# A nanobody interface with ribosomal protein bS18

The starting design is a nanobody (VHH) of 120 residues that lies against its target with both its framework and its complementarity-determining regions (CDRs). The target is small ribosomal subunit protein bS18 from Leptospira borgpetersenii serovar Hardjo-bovis. All structures and binding effects described here are computational predictions, not experimental measurements.

Target sequence: MEGKPQRKQNKYKKKVCRFTADPELAKQINYKNIELLERFITNRGKIIPRRITGTSARYQRVLAREIRKARSIGLLPYKVN

Starting design: QVQLVESGGGLVQAGGSLRLSCAASGFTGNDYDANWFRRAPGKEREFVAAILADDGRTFYTDSVQGRFTISRDHAKNTVSLQMNSLRPEDTAVYYCAALPTTTIRWYRYWGQGTRVTVSA

Numbering is sequential along each chain and follows no antibody scheme. The binder's framework residues Phe37, Phe47 and Trp110 together cover a hydrophobic patch formed by target Ile34, Ile73 and Leu75. CDR1 meets target Gly74, CDR2 rests on target Ile73, and CDR3 spans two target loops, around Asn43 and Pro77. Binder Arg45 and Arg108 form salt bridges with target Glu35 and Glu38, respectively.

Each candidate is made from the running best, initially the starting design, and compared with it.

## CDR contacts around target Ile73 and Asn43

The first candidate changes phenylalanine 59 to methionine and arginine 105 to glutamine, replacing residues that lie against target Ile73 and Asn43, respectively. It ranks far lower. The binder can no longer be placed reliably; a flexible methionine may cover Ile73 less well than a ring, but either mutation could be responsible.

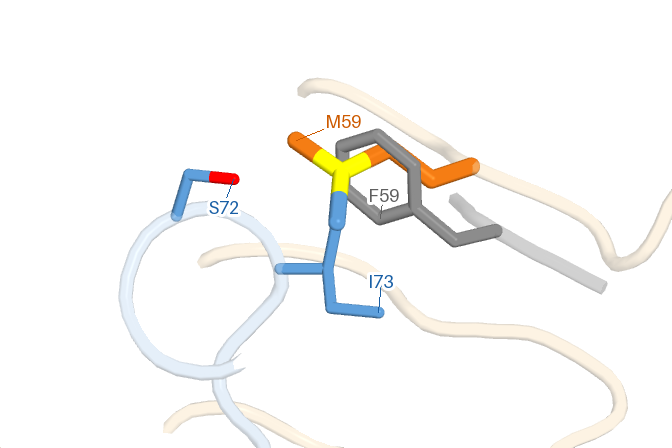
Phenylalanine 59 to methionine beside target Ser72 and Ile73, with the old side chain gray, the new one orange and target residues blue. In every panel, a dashed line is a polar contact in that particular model; some don't hold up in repeat predictions, and the text doesn't count them.

The next candidate pairs phenylalanine 59 to methionine, again at target Ile73, with tryptophan 106 to glutamine. In CDR3, Trp106 contacts target Glu38, Ile41, Asn43, Arg44 and Pro77 and hydrogen-bonds to the backbone of Thr42 and Asn43. The predicted loss is large, and the binding orientation becomes uncertain. Glutamine probably cannot fill the space left by the indole, although its effect is not isolated.

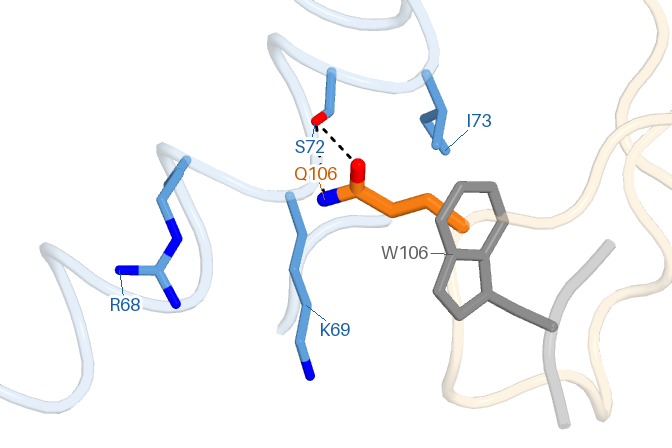
Tryptophan 106 to glutamine, with the old binder laid onto the new pose near target Arg68, Lys69, Ser72 and Ile73.

Aspartate 33 to asparagine alters a CDR1 contact with target Gly74, while arginine 105 to glycine removes a CDR3 side chain from target Asn43. This candidate ranks higher and becomes the running best. Asn33 stays against Gly74, and Gly105 only grazes target Asn43 and Val80. A neutral amide may be easier to bury than a carboxylate, or glycine may let CDR3 settle more comfortably.

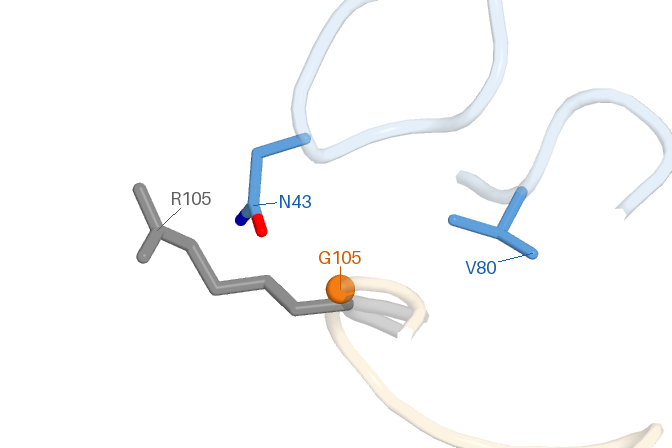
Arginine 105 to glycine, with target Asn43 and Val80.

## The hydrophobic patch and its acidic rim

Leucine 99 to threonine changes a CDR3 residue that now rests on target Leu75, Leu76 and Pro77. On its own it causes a large predicted loss, leaving no dependable model of the complex. Threonine is shorter and more polar, so it probably covers this nonpolar stretch poorly.

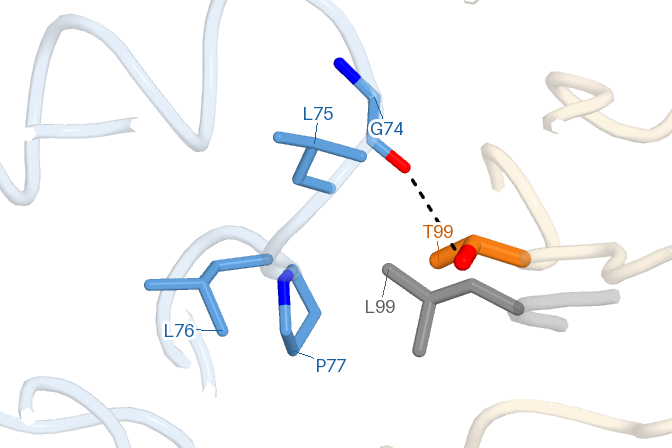
Leucine 99 to threonine beside target Gly74 through Pro77.

Tryptophan 106 to glycine comes together with arginine 108 to tyrosine. Trp106 sits among target Ile41, Asn43 and Pro77, while Arg108 touches target Ile34, pairs with Glu38 and hydrogen-bonds to the Leu75 backbone. The candidate ranks far lower. Its position on the target is unresolved, plausibly because CDR3 gives up a broad ring and a complementary charge at once.

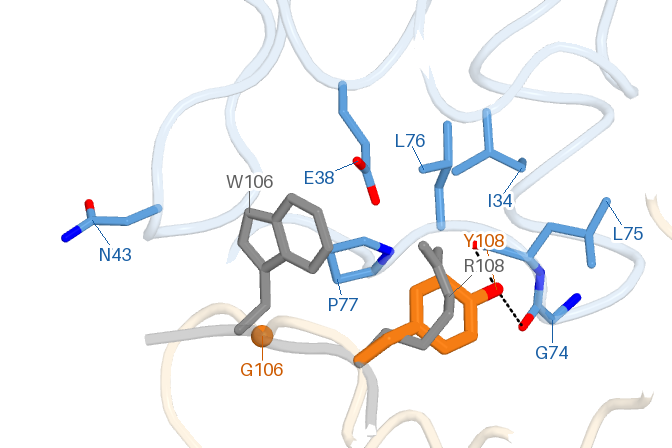
Tryptophan 106 to glycine and arginine 108 to tyrosine, with target residues including Ile34, Glu38, Asn43 and Pro77.

Another candidate combines phenylalanine 59 to tryptophan, at target Ile73, with arginine 108 to aspartate, at the salt bridge to target Glu38. A large predicted loss follows, with no trustworthy placement. In the original orientation, aspartate would face another negative charge, which is a likely contributor.

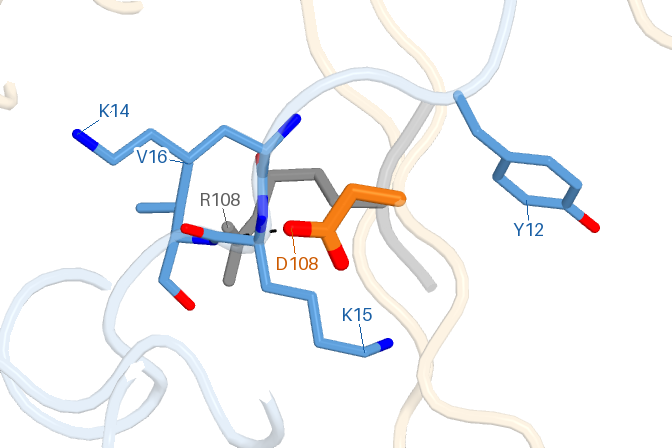
Arginine 108 to aspartate, with the old binder laid onto the new pose near target Tyr12, Lys14, Lys15 and Val16.

Phenylalanine 59 to tryptophan is then made alone, at the same contact with target Ile73. It ranks lower, though less severely, which suggests that Asp108 adds to the preceding loss. Trp59 reaches target Ser72 as well as Ile73, but binder Trp110 leaves target Ile34. The larger ring may shift the way the framework sits.

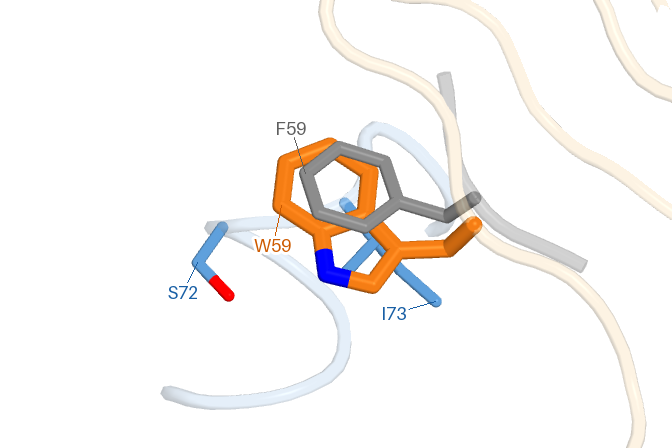
Phenylalanine 59 to tryptophan, with target Ser72 and Ile73.

## Target Gly74, the Asn43 loop and the C-terminus

Asparagine 33 to aspartate restores the original residue against target Gly74, and threonine 103 to arginine replaces a CDR3 residue that skims target Val80. The result is a predicted loss. Asp33 still meets Gly74 and Arg103 brushes target Asn81, but binder Leu99 loses target Leu75 and Pro77, and Trp106 loses its backbone hydrogen bond to target Asn43. This fits a preference for a neutral residue at position 33 without proving it.

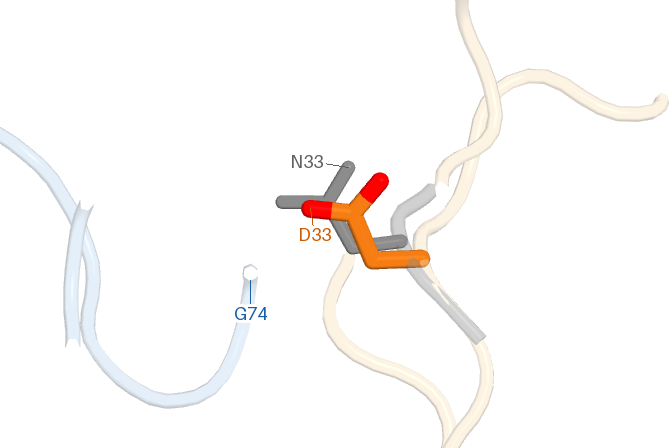
Asparagine 33 to aspartate beside target Gly74.

Threonine 103 to leucine, near target Val80, accompanies tryptophan 106 to tyrosine, at the broad contact with the target's Asn43 loop. The ranking is essentially unchanged, and the running best stands. Leu103 lightly touches target Pro77 and Val80. Tyr106 keeps most of the tryptophan's contacts and hydrogen-bonds to target Glu38, but gives up Thr42 and Arg44. Binder Phe47 and Leu99 also lose target Ile73 and Leu75, respectively. Another aromatic ring thus appears tolerable, with its new bond perhaps offsetting the lost contacts.

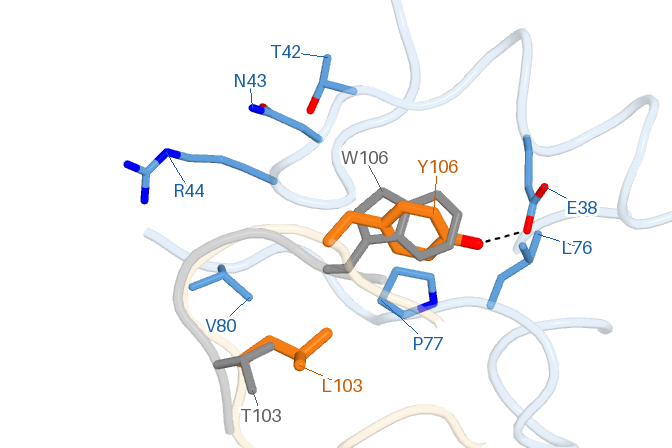
Tryptophan 106 to tyrosine and threonine 103 to leucine, with target residues including Glu38, Asn43, Pro77 and Val80.

Tryptophan 106 to tyrosine recurs with glycine 105 to threonine, where the glycine makes only faint contact with target Asn43 and Val80. This pair ranks lower. Thr105 lies against Asn43 and Tyr106 again bonds to target Glu38, while binder Thr61 gains a hydrogen bond to target Lys32. However, binder Arg108 and Trp110 leave target Ile34, and Leu99 leaves target Leu75. A branched residue at 105 may restrict the loop and disturb its fit.

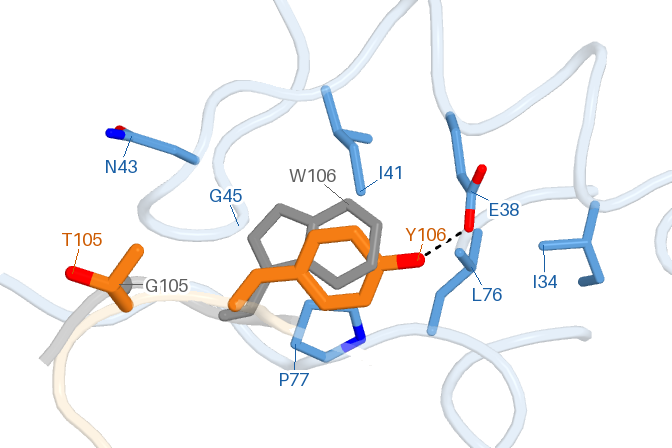
Tryptophan 106 to tyrosine and glycine 105 to threonine, with target residues including Glu38, Ile41, Asn43 and Pro77.

## CDR2 and the target helix at Ser72

Leucine 52 to arginine changes a contact with target Ile73, alongside threonine 103 to arginine near target Val80. A predicted gain makes this the running best. Arg52 retains Ile73 and adds a hydrogen bond to the target's Ser72 backbone, while Arg103 only skirts Val80. Arginine's nonpolar stem and hydrogen-bonding tip plausibly suit this helix end, although the two mutations are not separated.

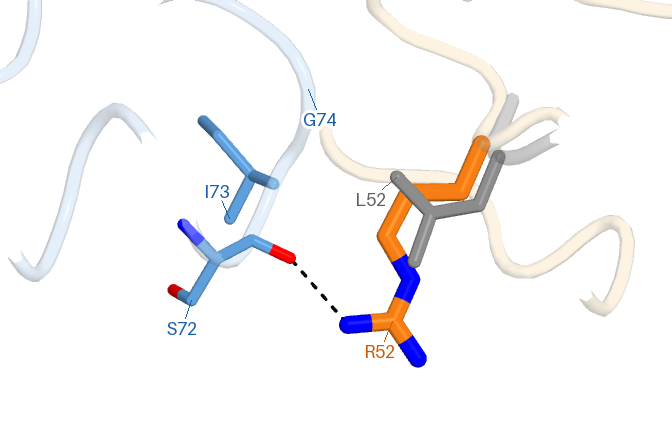
Leucine 52 to arginine, with target Ser72, Ile73 and Gly74.

Arginine 52 to glycine replaces that contact with target Ser72 and Ile73, and arginine 108 to leucine replaces the partner of target Ile34, Glu38 and Leu75. The candidate ranks far lower and cannot be positioned with confidence. Neither new side chain can form a hydrogen bond or salt bridge, which may explain the loss.

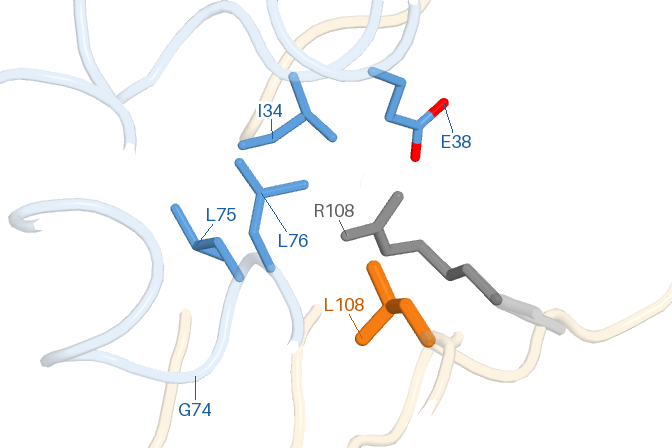
Arginine 108 to leucine, with target residues including Ile34, Glu38 and Leu75.

## The periphery and the ends of CDR3

Alanine 53 to serine and tyrosine 107 to glutamate affect residues with no persistent target contact. The ranking holds roughly level, and neither is carried forward from this candidate. Ser53 stays clear of the target, Glu107 grazes target Met1, and binder Asn35 loses its hydrogen bond to target Gly74. Both mutated positions seem peripheral.

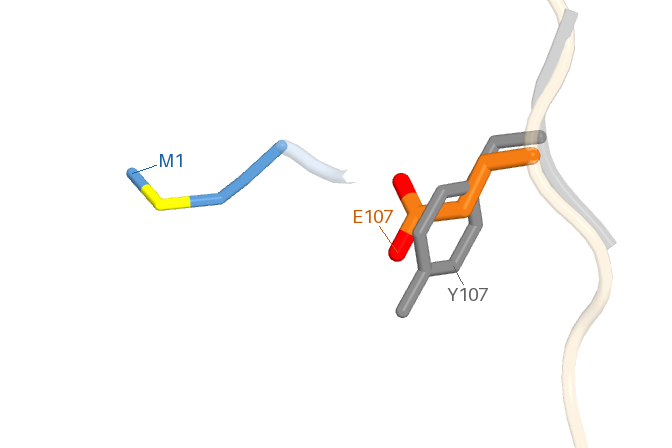
Tyrosine 107 to glutamate, with target Met1.

Alanine 53 to serine is next combined with glycine 29 to threonine in CDR1; neither original residue steadily engages the target. There is a slight predicted gain, and both mutations enter the running best. The new residues remain off the interface, while binder Arg103 gains a backbone hydrogen bond to target Arg44. Any benefit is probably indirect.

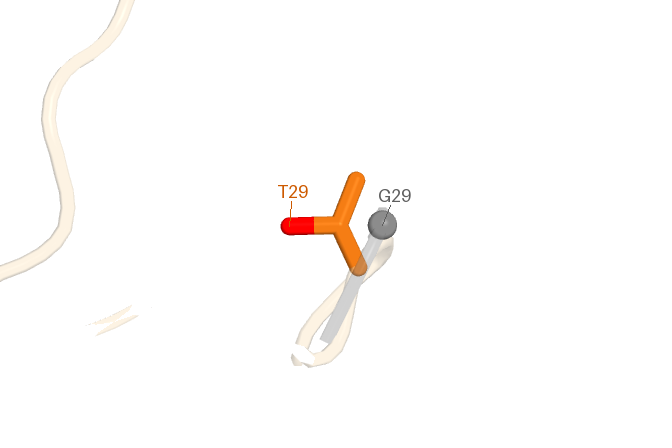
Glycine 29 to threonine, with no target residue close enough to draw.

Aspartate 54 to isoleucine alters a CDR2 residue without lasting contacts, while arginine 108 to lysine alters the partner of target Ile34, Glu38 and Leu75. The predicted loss is large. Lys108 keeps Ile34 and the Leu75 hydrogen bond but lacks the salt bridge. Binder Arg52, Arg103 and Trp106 also lose contacts, and additions elsewhere, including a salt bridge from binder Arg39 to target Glu35, do not compensate. Lysine may lack the reach and forked tip needed to hold Glu38 and Leu75 together.

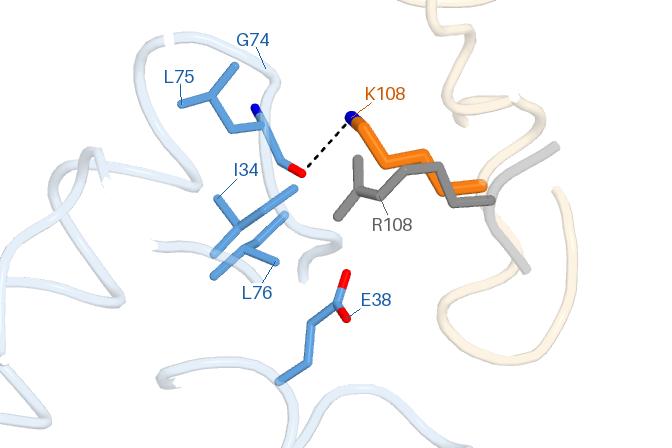
Arginine 108 to lysine, with target residues including Ile34, Glu38 and Leu75.

Aspartate 54 to isoleucine is then made alone at that noncontacting position. It ranks about the same and is not retained. Ile54 likewise has no stable target partner, which points to Lys108 as the main cause of the preceding loss.

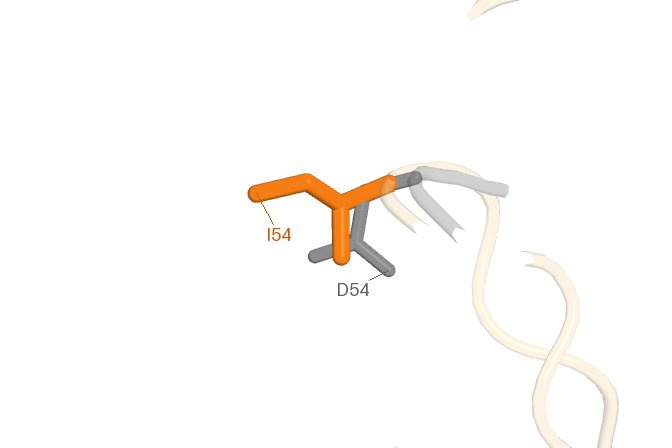
Aspartate 54 to isoleucine, with no target residue within drawing distance.

Proline 100 to glutamine changes a CDR3 residue that follows Leu99 but makes no sustained target contact. The candidate ranks higher and becomes the running best. Gln100 also stays off the target, but Leu99 regains target Leu75. Removing proline's backbone constraint may let its neighbor sit more closely.

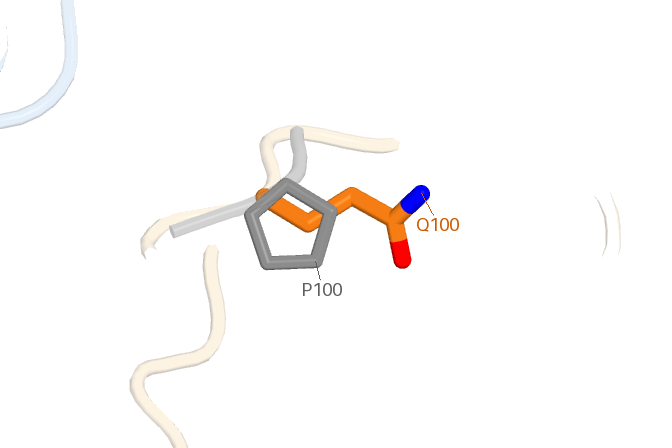
Proline 100 to glutamine, with no target residue near enough to show.

Leucine 99 to tryptophan enlarges the residue over target Leu75, Leu76 and Pro77, and glycine 105 to phenylalanine adds a ring near target Asn43 and Val80. Together they give a predicted loss. Trp99 keeps those contacts and hydrogen-bonds to the target backbone at Gly74 and Leu75, while Phe105 meets target Asn43 and Arg44. The framework gains contacts too, but binder Asn33 loses Gly74 and Arg103 loses its bond to Arg44. The added bulk may displace interactions worth more than those it creates.

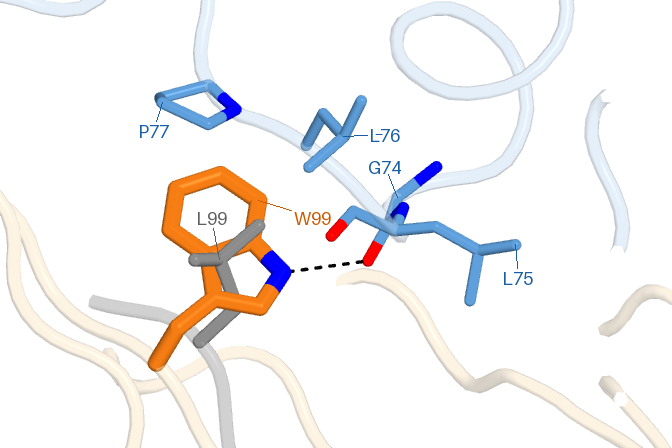
Leucine 99 to tryptophan beside target Gly74 through Pro77.

## The whole interface

The best design overall is the candidate that introduces Gln100, and it ranks far higher than the start, with a confidently predicted interface. It also carries Thr29, Asn33, Arg52, Ser53, Arg103 and Gly105.

Final design: QVQLVESGGGLVQAGGSLRLSCAASGFTTNDYNANWFRRAPGKEREFVAAIRSDDGRTFYTDSVQGRFTISRDHAKNTVSLQMNSLRPEDTAVYYCAALQTTRIGWYRYWGQGTRVTVSA

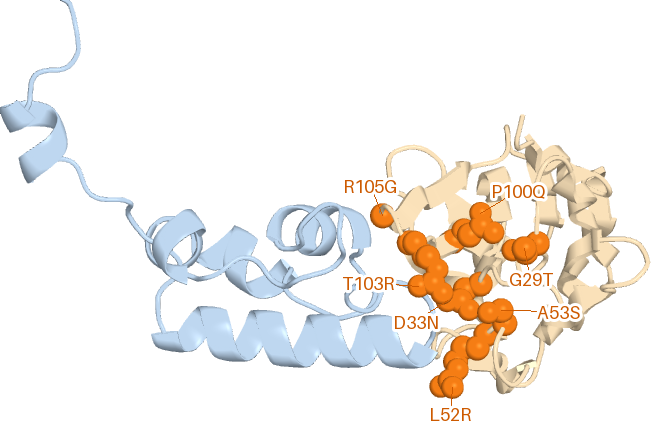
The final complex, with the target pale blue, the binder pale orange and side chains that differ from the start as orange spheres.

The predictions favor a binder that covers the target's hydrophobic patch and makes polar bonds around it. Framework Phe37, Phe47 and Trp110 supply aromatic cover, although they are never varied. Binder position 99 favors leucine over target Leu75 through Pro77, and position 59 favors phenylalanine at target Ile73. Position 106 appears to need an aromatic ring, tryptophan or possibly tyrosine. Position 108 favors arginine specifically, linking target Glu38 to the Leu75 backbone.

With less certainty, because they arrive in paired mutations, the predictions also favor neutral Asn33, a long hydrogen-bond donor at 52 and glycine at 105. Glutamine is preferred to proline at 100. The changes to avoid are a small polar residue at 99, a larger ring at 59, loss of the ring at 106, combined bulk at 99 and 105, and replacement of Arg108, even by a residue of the same charge.